A binder for ArsD, the metallochaperone of a bacterial arsenite efflux system, faces a chemically mixed surface. At this site, helices and loops set leucine, methionine and proline beside hydroxyl groups, charged lysines and exposed backbone. The problem is to cover the greasy parts without stripping water from polar groups and leaving them unpaired.

The target sequence is: MKTLKIYDPAMCCSSGVCGPDVDTELVQLANFLKNLDPCSVKVERYNLSQEPAEYTKEPVAGVLKEKGTDALPFVMIDDEVVSSGKYPELKTLAERLGMAEILLDVQDCSGCTGCC

The starting design, an 82-residue minibinder, is: SQLRRMALKARAHTVFKEMMFLISSGLMTMKILRRYERMVNGLDREVKREGDPDNEHVFISYLWVQQMKSWVREEKVRLANQ

Here is the predicted structure of the unmutated complex.
């Protein structure tokens, strides 16, 4: 199991639909995350206005000390940085999560027996 | 003291929430923004005076101030284009 951590900036609406404008990149990310197999990937998503204490923990704190909030959004998998200052491309995120292997395992077992 | 740093965090949080509301609701004006800019600059000086980035209250305050400074820049551009 891999842990995906996403540190959003304060005004990030994680659904992409939280004001008069729709952020299609955030909608696509939210859909990607929703479709992840929870047996394969644990998703921890934080917002600076909601969970500020999480931003004081390493390794994200070290990056924030250096770059300030320009480092946000900050995304890592098992404490390895995927992107900083922007959301990663979903292709990159899928590759770093081992999605070809994870997707094959989930799809082969999606009927009932191989999901956790 | 720790109480001073907790008070700084609380004040920074109040300004942060007020700006977030005004921006997200479309109520920010240049007059209001200049008032908040002065408050943010004051908070920035307080954070720098504390000088201890390993203190959680100081570090959170620093992050919120950096975010608010970014909002001030962005809102100035947005309001100039109205």

Every structure here is a computer model, and every effect on binding is predicted from those models rather than measured.

At the start, the binder's third helix lies across the target's Leu48, Pro52, Thr56 and Leu64. Its first helix meets target loop residues Ala10, Met11 and Ser49, while Asp54, in a binder loop, forms a salt bridge with target Lys65. Each variant is made from the best design so far and compared with it, and all changes are to the binder.

The Ile60Trp variant is predicted to bind far worse. Ile60, on the third helix, rests against target Pro52 and Thr56, and with tryptophan there the binder cannot be placed reliably. The double ring is probably too large for the space, so isoleucine stays.

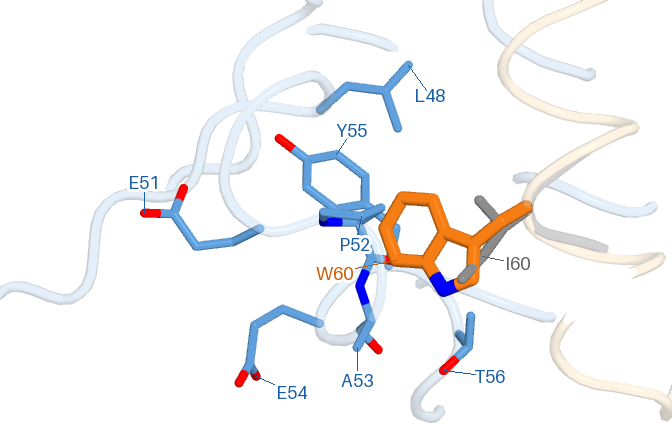
Ile60Trp is overlaid on the earlier pose near target Pro52 and Thr56, with the old side chain gray, the new one orange and target residues blue. The close-ups each come from a single predicted structure, whose polar contacts are dashed; a bond that most other predictions lack is treated as absent in the text.

Set against the best design so far, Trp64Phe comes out about equal in predicted binding. On the third helix, Trp64 touches target Leu48 and Pro52 and donates a hydrogen bond to the Leu48 backbone. Phenylalanine keeps only the proline contact, which suggests that the bond is dispensable. The variant is set aside.

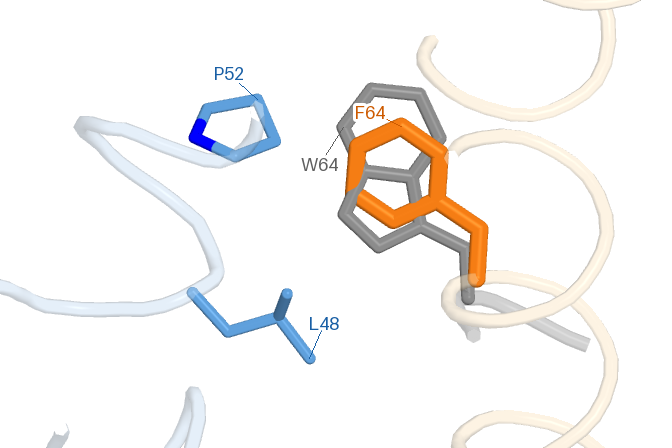
Trp64Phe is shown beside target Leu48 and Pro52.

With Met19Val/Leu63His in place, modelled binding is far weaker, and no dependable complex emerges. Met19, on the first helix, has no steady target contact, whereas Leu63, on the third, nestles against target Leu48 and Leu64. A polar histidine between those leucines is the likelier culprit, although neither change is tested alone. Both are dropped.

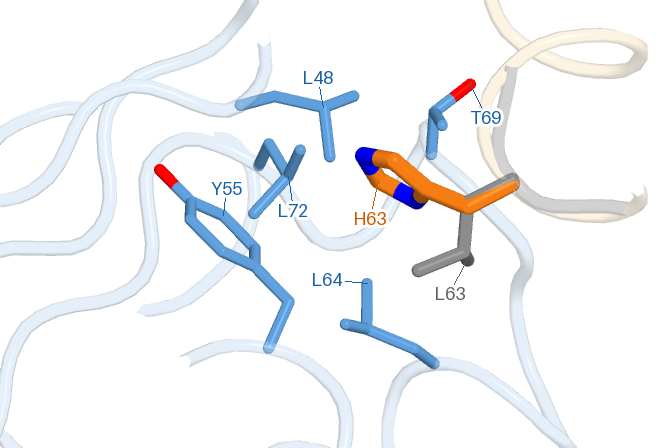
Leu63His is overlaid on the earlier pose near target Leu48, Tyr55 and Leu64.

Phe59Met is expected to strengthen the complex. Both side chains reach from the third helix to target Thr56, Ala61, Leu64 and Lys65, but nearby contacts differ. Binder Tyr62 gains hydrogen bonds to the backbone of target Leu64 and Lys65, and binder Leu63 reaches target Tyr55. Flexible methionine may let the helix settle more snugly, and it carries forward.

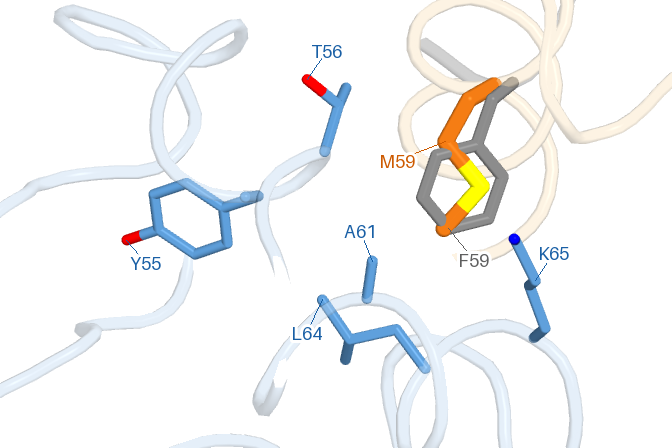
Phe59Met is shown with target Thr56, Ala61, Leu64 and Lys65.

Here's the deal with Glu56Leu: it is predicted to bind worse. Glu56, early in the third helix, only grazes target Ala53 and Thr56, while leucine makes fuller contact with that threonine. The contacts don't explain the loss, though such a peripheral position may prefer a water-friendly side chain. Glutamate stays.

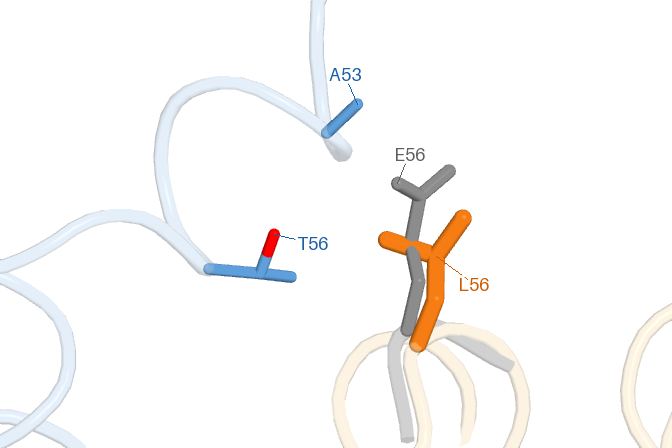
Glu56Leu is shown beside target Ala53 and Thr56.

Compared with the best design so far, Trp71Leu has weaker computed binding. The third-helix tryptophan spans target Ala10 and Met11, and leucine reaches only Met11. Binder Gln67 picks up target Met11 and Thr69, but binder Met20 loses target Ser49, binder Ile23 loses target Met11, and binder Tyr62 gives up its bond to target Leu64. The cost may lie in these scattered losses. Tryptophan is retained.

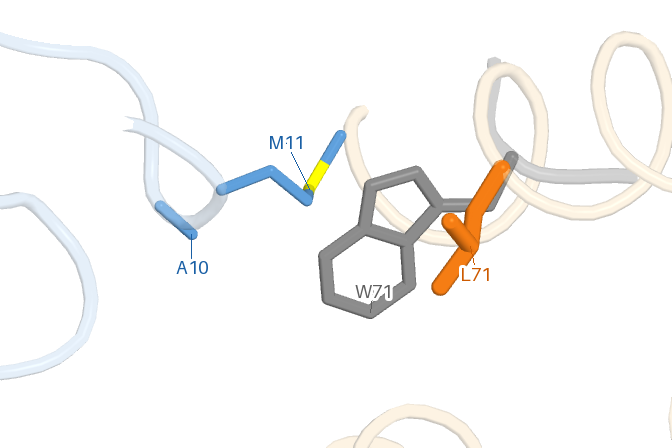
Trp71Leu is shown with target Ala10 and Met11.

With Phe16Asn/Trp64Phe in place, the binder is predicted to bind better. On the first helix, Asn16 trades packing against target Ala10 and Ser49 for a hydrogen bond to that serine. Binder Phe64 covers target Leu48 and Pro52 without tryptophan's backbone bond. Elsewhere, binder His13 bonds to the backbone of target Ser49, and binder Met20 and Glu56 gain contact with target Cys12 and Thr56, respectively. Binder Tyr62 loses both backbone bonds, and binder Ile23 leaves target Met11. Trp64Phe alone was neutral in an earlier design, which hints at Asn16 or the pairing as the cause. Both changes carry forward.

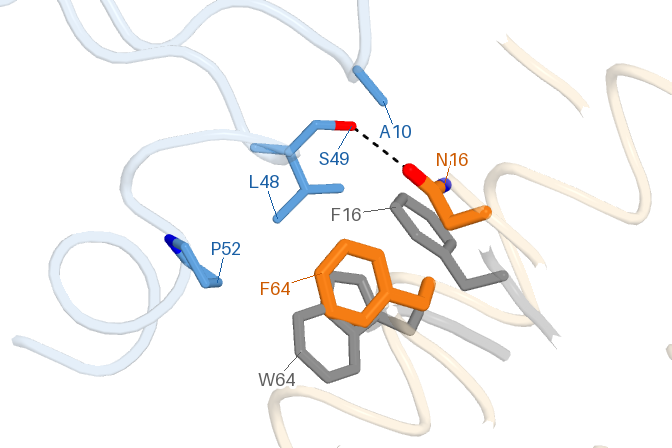
Phe16Asn/Trp64Phe is shown with target Ala10, Leu48, Ser49 and Pro52.

Phe64Thr/Gln67Tyr is expected to weaken the complex greatly, and the model finds no convincing placement. Threonine is probably too small and polar to replace the ring over target Leu48 and Pro52. Tyrosine may also fit poorly on the third helix where Gln67 touches target Ala10 and bonds to its backbone. Either could be responsible, and neither is kept.

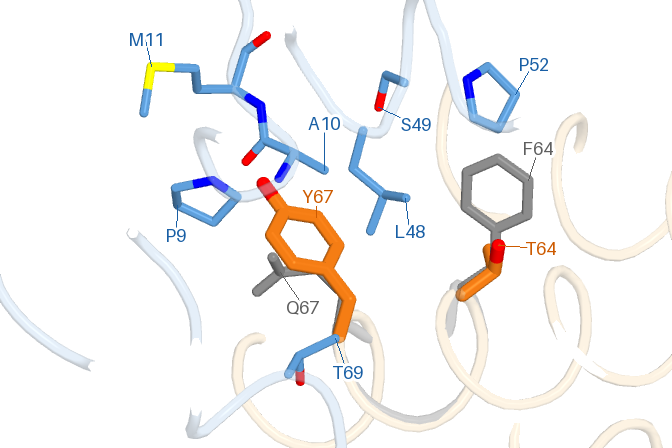
Phe64Thr/Gln67Tyr is overlaid on the earlier pose near target Ala10, Leu48 and Pro52.

For Gln66His, the prediction is tighter binding. Glutamine at this third-helix position simply leans on target Thr69. Histidine touches both Gly68 and Thr69 of the target and hydrogen bonds to the threonine's backbone and side chain. Binder Leu63 also gains target Gly68, while binder Gln67 shifts its packing from target Ala10 to Thr69. A flat ring with polar nitrogens seems well matched to this exposed backbone and hydroxyl, and His66 is kept.

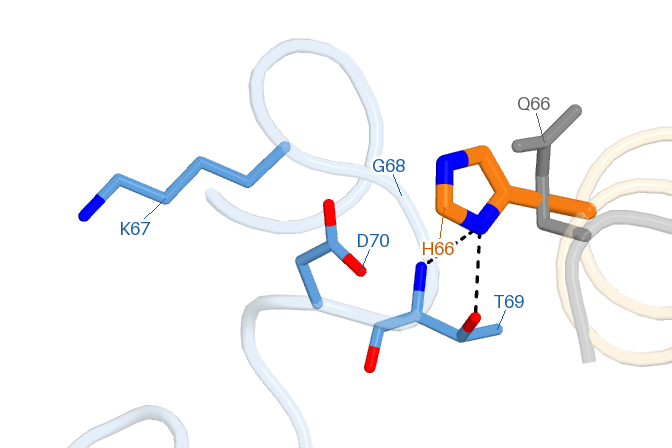
Gln66His is shown beside target Gly68 and Thr69.

Judged against the best design so far, Glu56Asn/Phe64His has far poorer predicted binding. The old side chains meet target Thr56 and the Leu48 and Pro52 patch, respectively, but the variant yields no trustworthy arrangement to inspect. A polar group over that greasy patch is again a suspect, although Asn56 may contribute. Both changes are discarded.

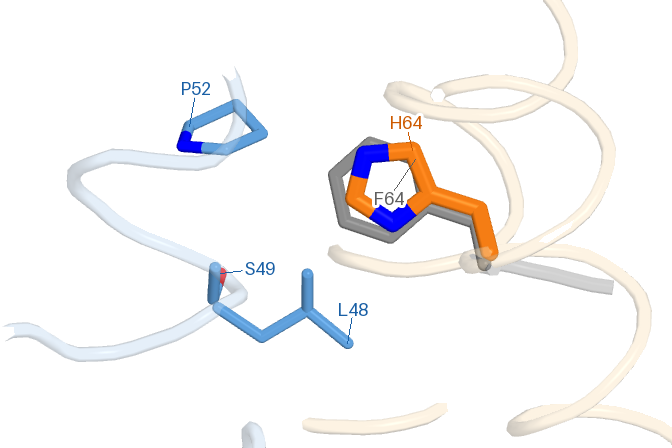
Phe64His is shown with target Leu48, Ser49 and Pro52.

With His66Met in place, modelled binding weakens. Methionine still touches target Thr69 but makes neither hydrogen bond, and both it and binder Leu63 lose target Gly68. Binder Gln67 regains packing against target Ala10, apparently too little to compensate. This supports a role for histidine's polar contacts, and His66 stays.

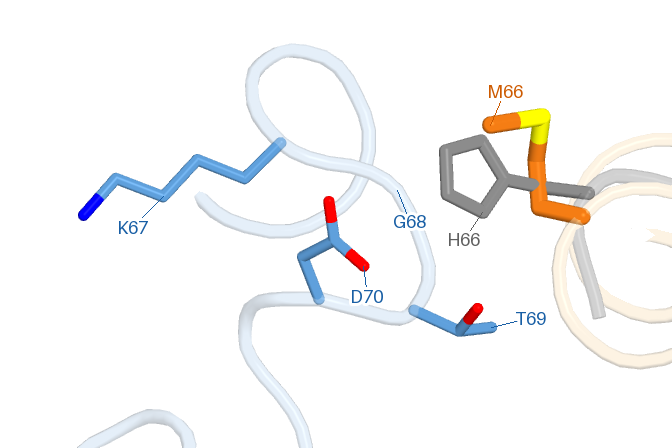
His66Met is shown beside target Gly68 and Thr69.

Asn16Leu/Pro53Leu is expected to make the complex stronger. By now binder Asn16 only brushes target Ala10 and Ser49, and leucine sits against both. In the binder's loop, Leu53 lies against target Lys65, which proline hardly reaches. Binder Tyr62 recovers its bond to that lysine's backbone and binder Gln67 packs against target Ala10, while binder Leu63 loses target Thr69. Both leucines plausibly add nonpolar contact, but their effects cannot be separated. They carry forward together.

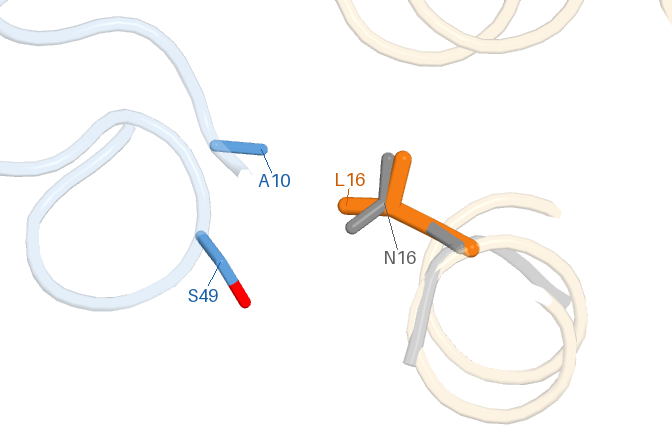
Asn16Leu is shown with target Ala10 and Ser49.

The Met59Phe variant is predicted to bind about the same. The restored ring meets the same four target residues, though binder Leu53 and Tyr62 lose their links to target Lys65 and binder Leu63 loses target Gly68. Methionine's earlier advantage thus seems to depend on the surrounding sequence. Met59 remains.

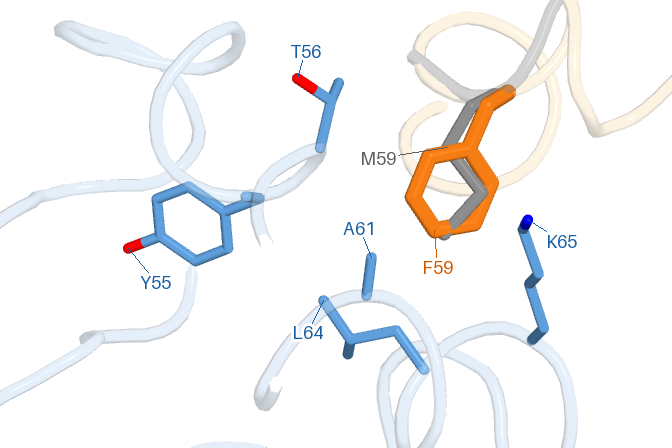
Met59Phe is shown with target Thr56, Ala61, Leu64 and Lys65.

Next to the best design so far, Glu56Lys is roughly equivalent in computed binding. Lysine touches target Thr56 as glutamate does, so the sign of the charge appears unimportant. Given the leucine result, a long side chain with a water-friendly tip may be what suits this spot. Glu56 stays.

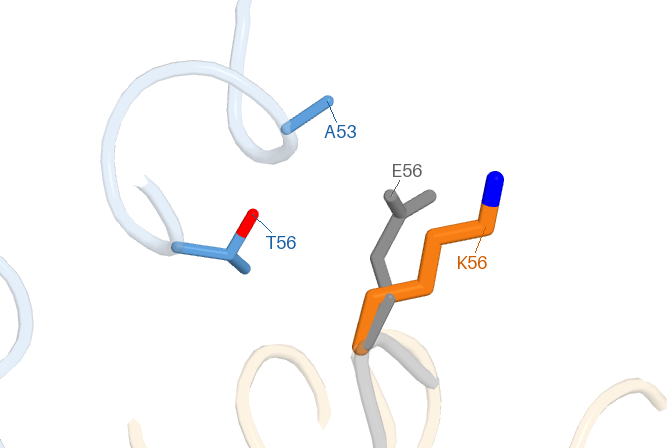
Glu56Lys is shown beside target Ala53 and Thr56.

With Trp71Ile in place, predicted binding holds about level. Like leucine earlier, isoleucine keeps target Met11 and loses Ala10. This time binder His13 gains a hydrogen bond to target Ser49 and binder Gln67 reaches target Leu48, while binder Leu16 slips off that serine. These adjustments may offset the missing ring, but the two replacements are tested in different designs and cannot be ranked directly. Trp71 stays.

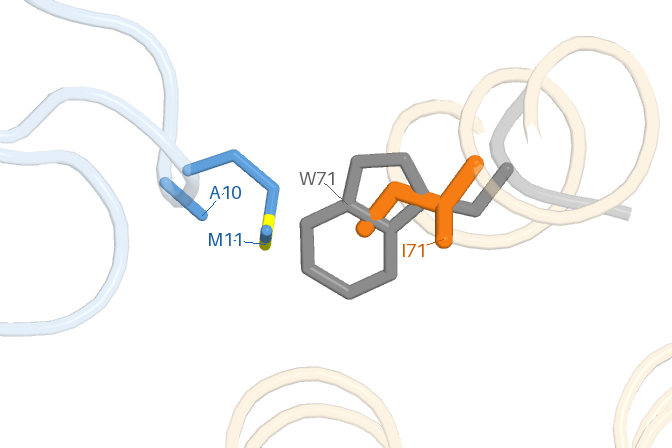
Trp71Ile is shown with target Ala10 and Met11.

Phe64Met is expected to leave the strength of the complex essentially unchanged. Methionine holds on to target Pro52 and lets go of Leu48, suggesting that a sizeable nonpolar side chain serves here even without a ring. Phe64 is retained.

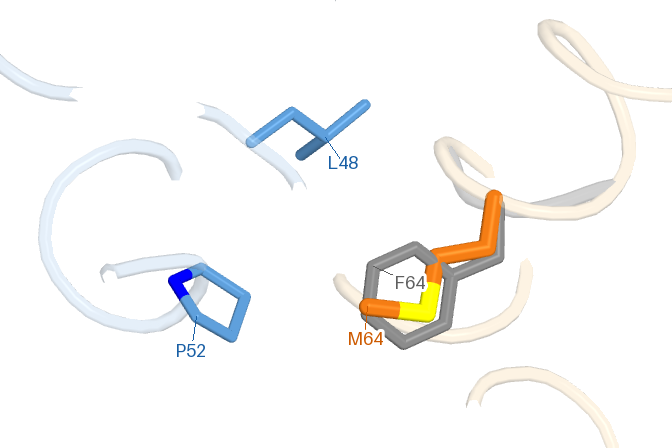
Phe64Met is shown beside target Leu48 and Pro52.

For His13Asp, the prediction is similar binding. The first-helix histidine bonds to the backbone of target Ser49, whereas aspartate only skims that residue. The bond may be worth little more than the ones water would supply, and His13 stays.

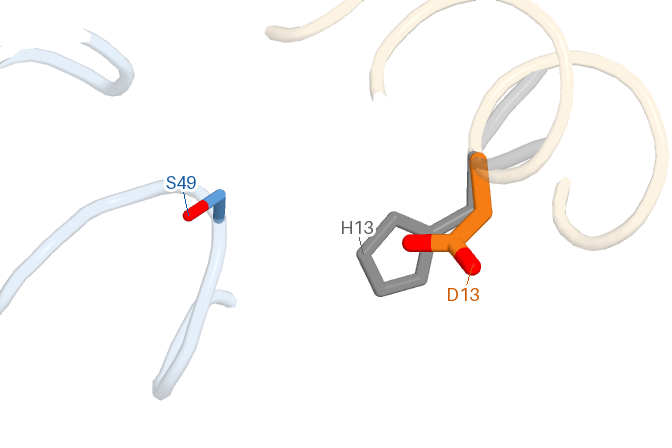
His13Asp is shown beside target Ser49.

The best design overall carries Phe16Leu/Pro53Leu/Phe59Met/Trp64Phe/Gln66His. It is predicted to bind far better than the start, and its interface is modelled with confidence.

Its sequence is: SQLRRMALKARAHTVLKEMMFLISSGLMTMKILRRYERMVNGLDREVKREGDLDNEHVMISYLFVHQMKSWVREEKVRLANQ

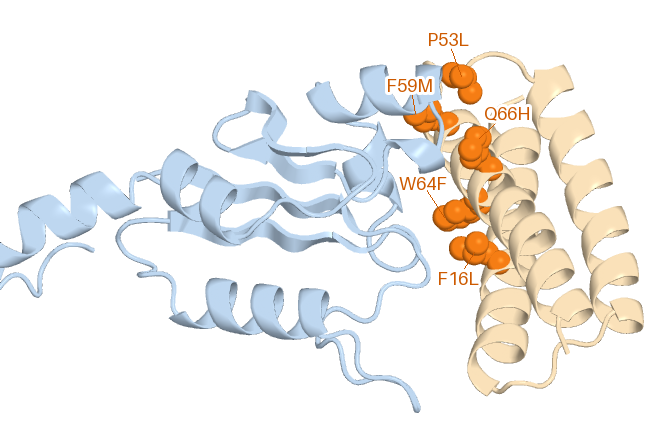
The final complex is shown with the target pale blue, the binder pale orange and the side chains that differ from the start as orange spheres.

So what does ArsD want from a binder? The predictions favor a nonpolar stripe along the third helix, where positions 59, 60, 63 and 64 cover target Leu48, Pro52, Thr56 and Leu64. That means methionine or phenylalanine at 59, a side chain of isoleucine's size at 60, leucine at 63, and phenylalanine, tryptophan or methionine at 64. Beside the stripe, they favor histidine at 66 to hydrogen bond with target Thr69.

Around that core, the favored binder has leucines at 16 and 53, supported only as a pair, and keeps Asp54 and Tyr62, never varied, against target Lys65. Tryptophan or isoleucine at binder position 71 covers target Met11, while binder position 56 accepts either charge and 13 tolerates aspartate. The predictions argue against tryptophan at 60, methionine at 66, and leucine at 56 or 71. They also warn against polar side chains at 63 and 64, though that evidence comes entirely from paired changes.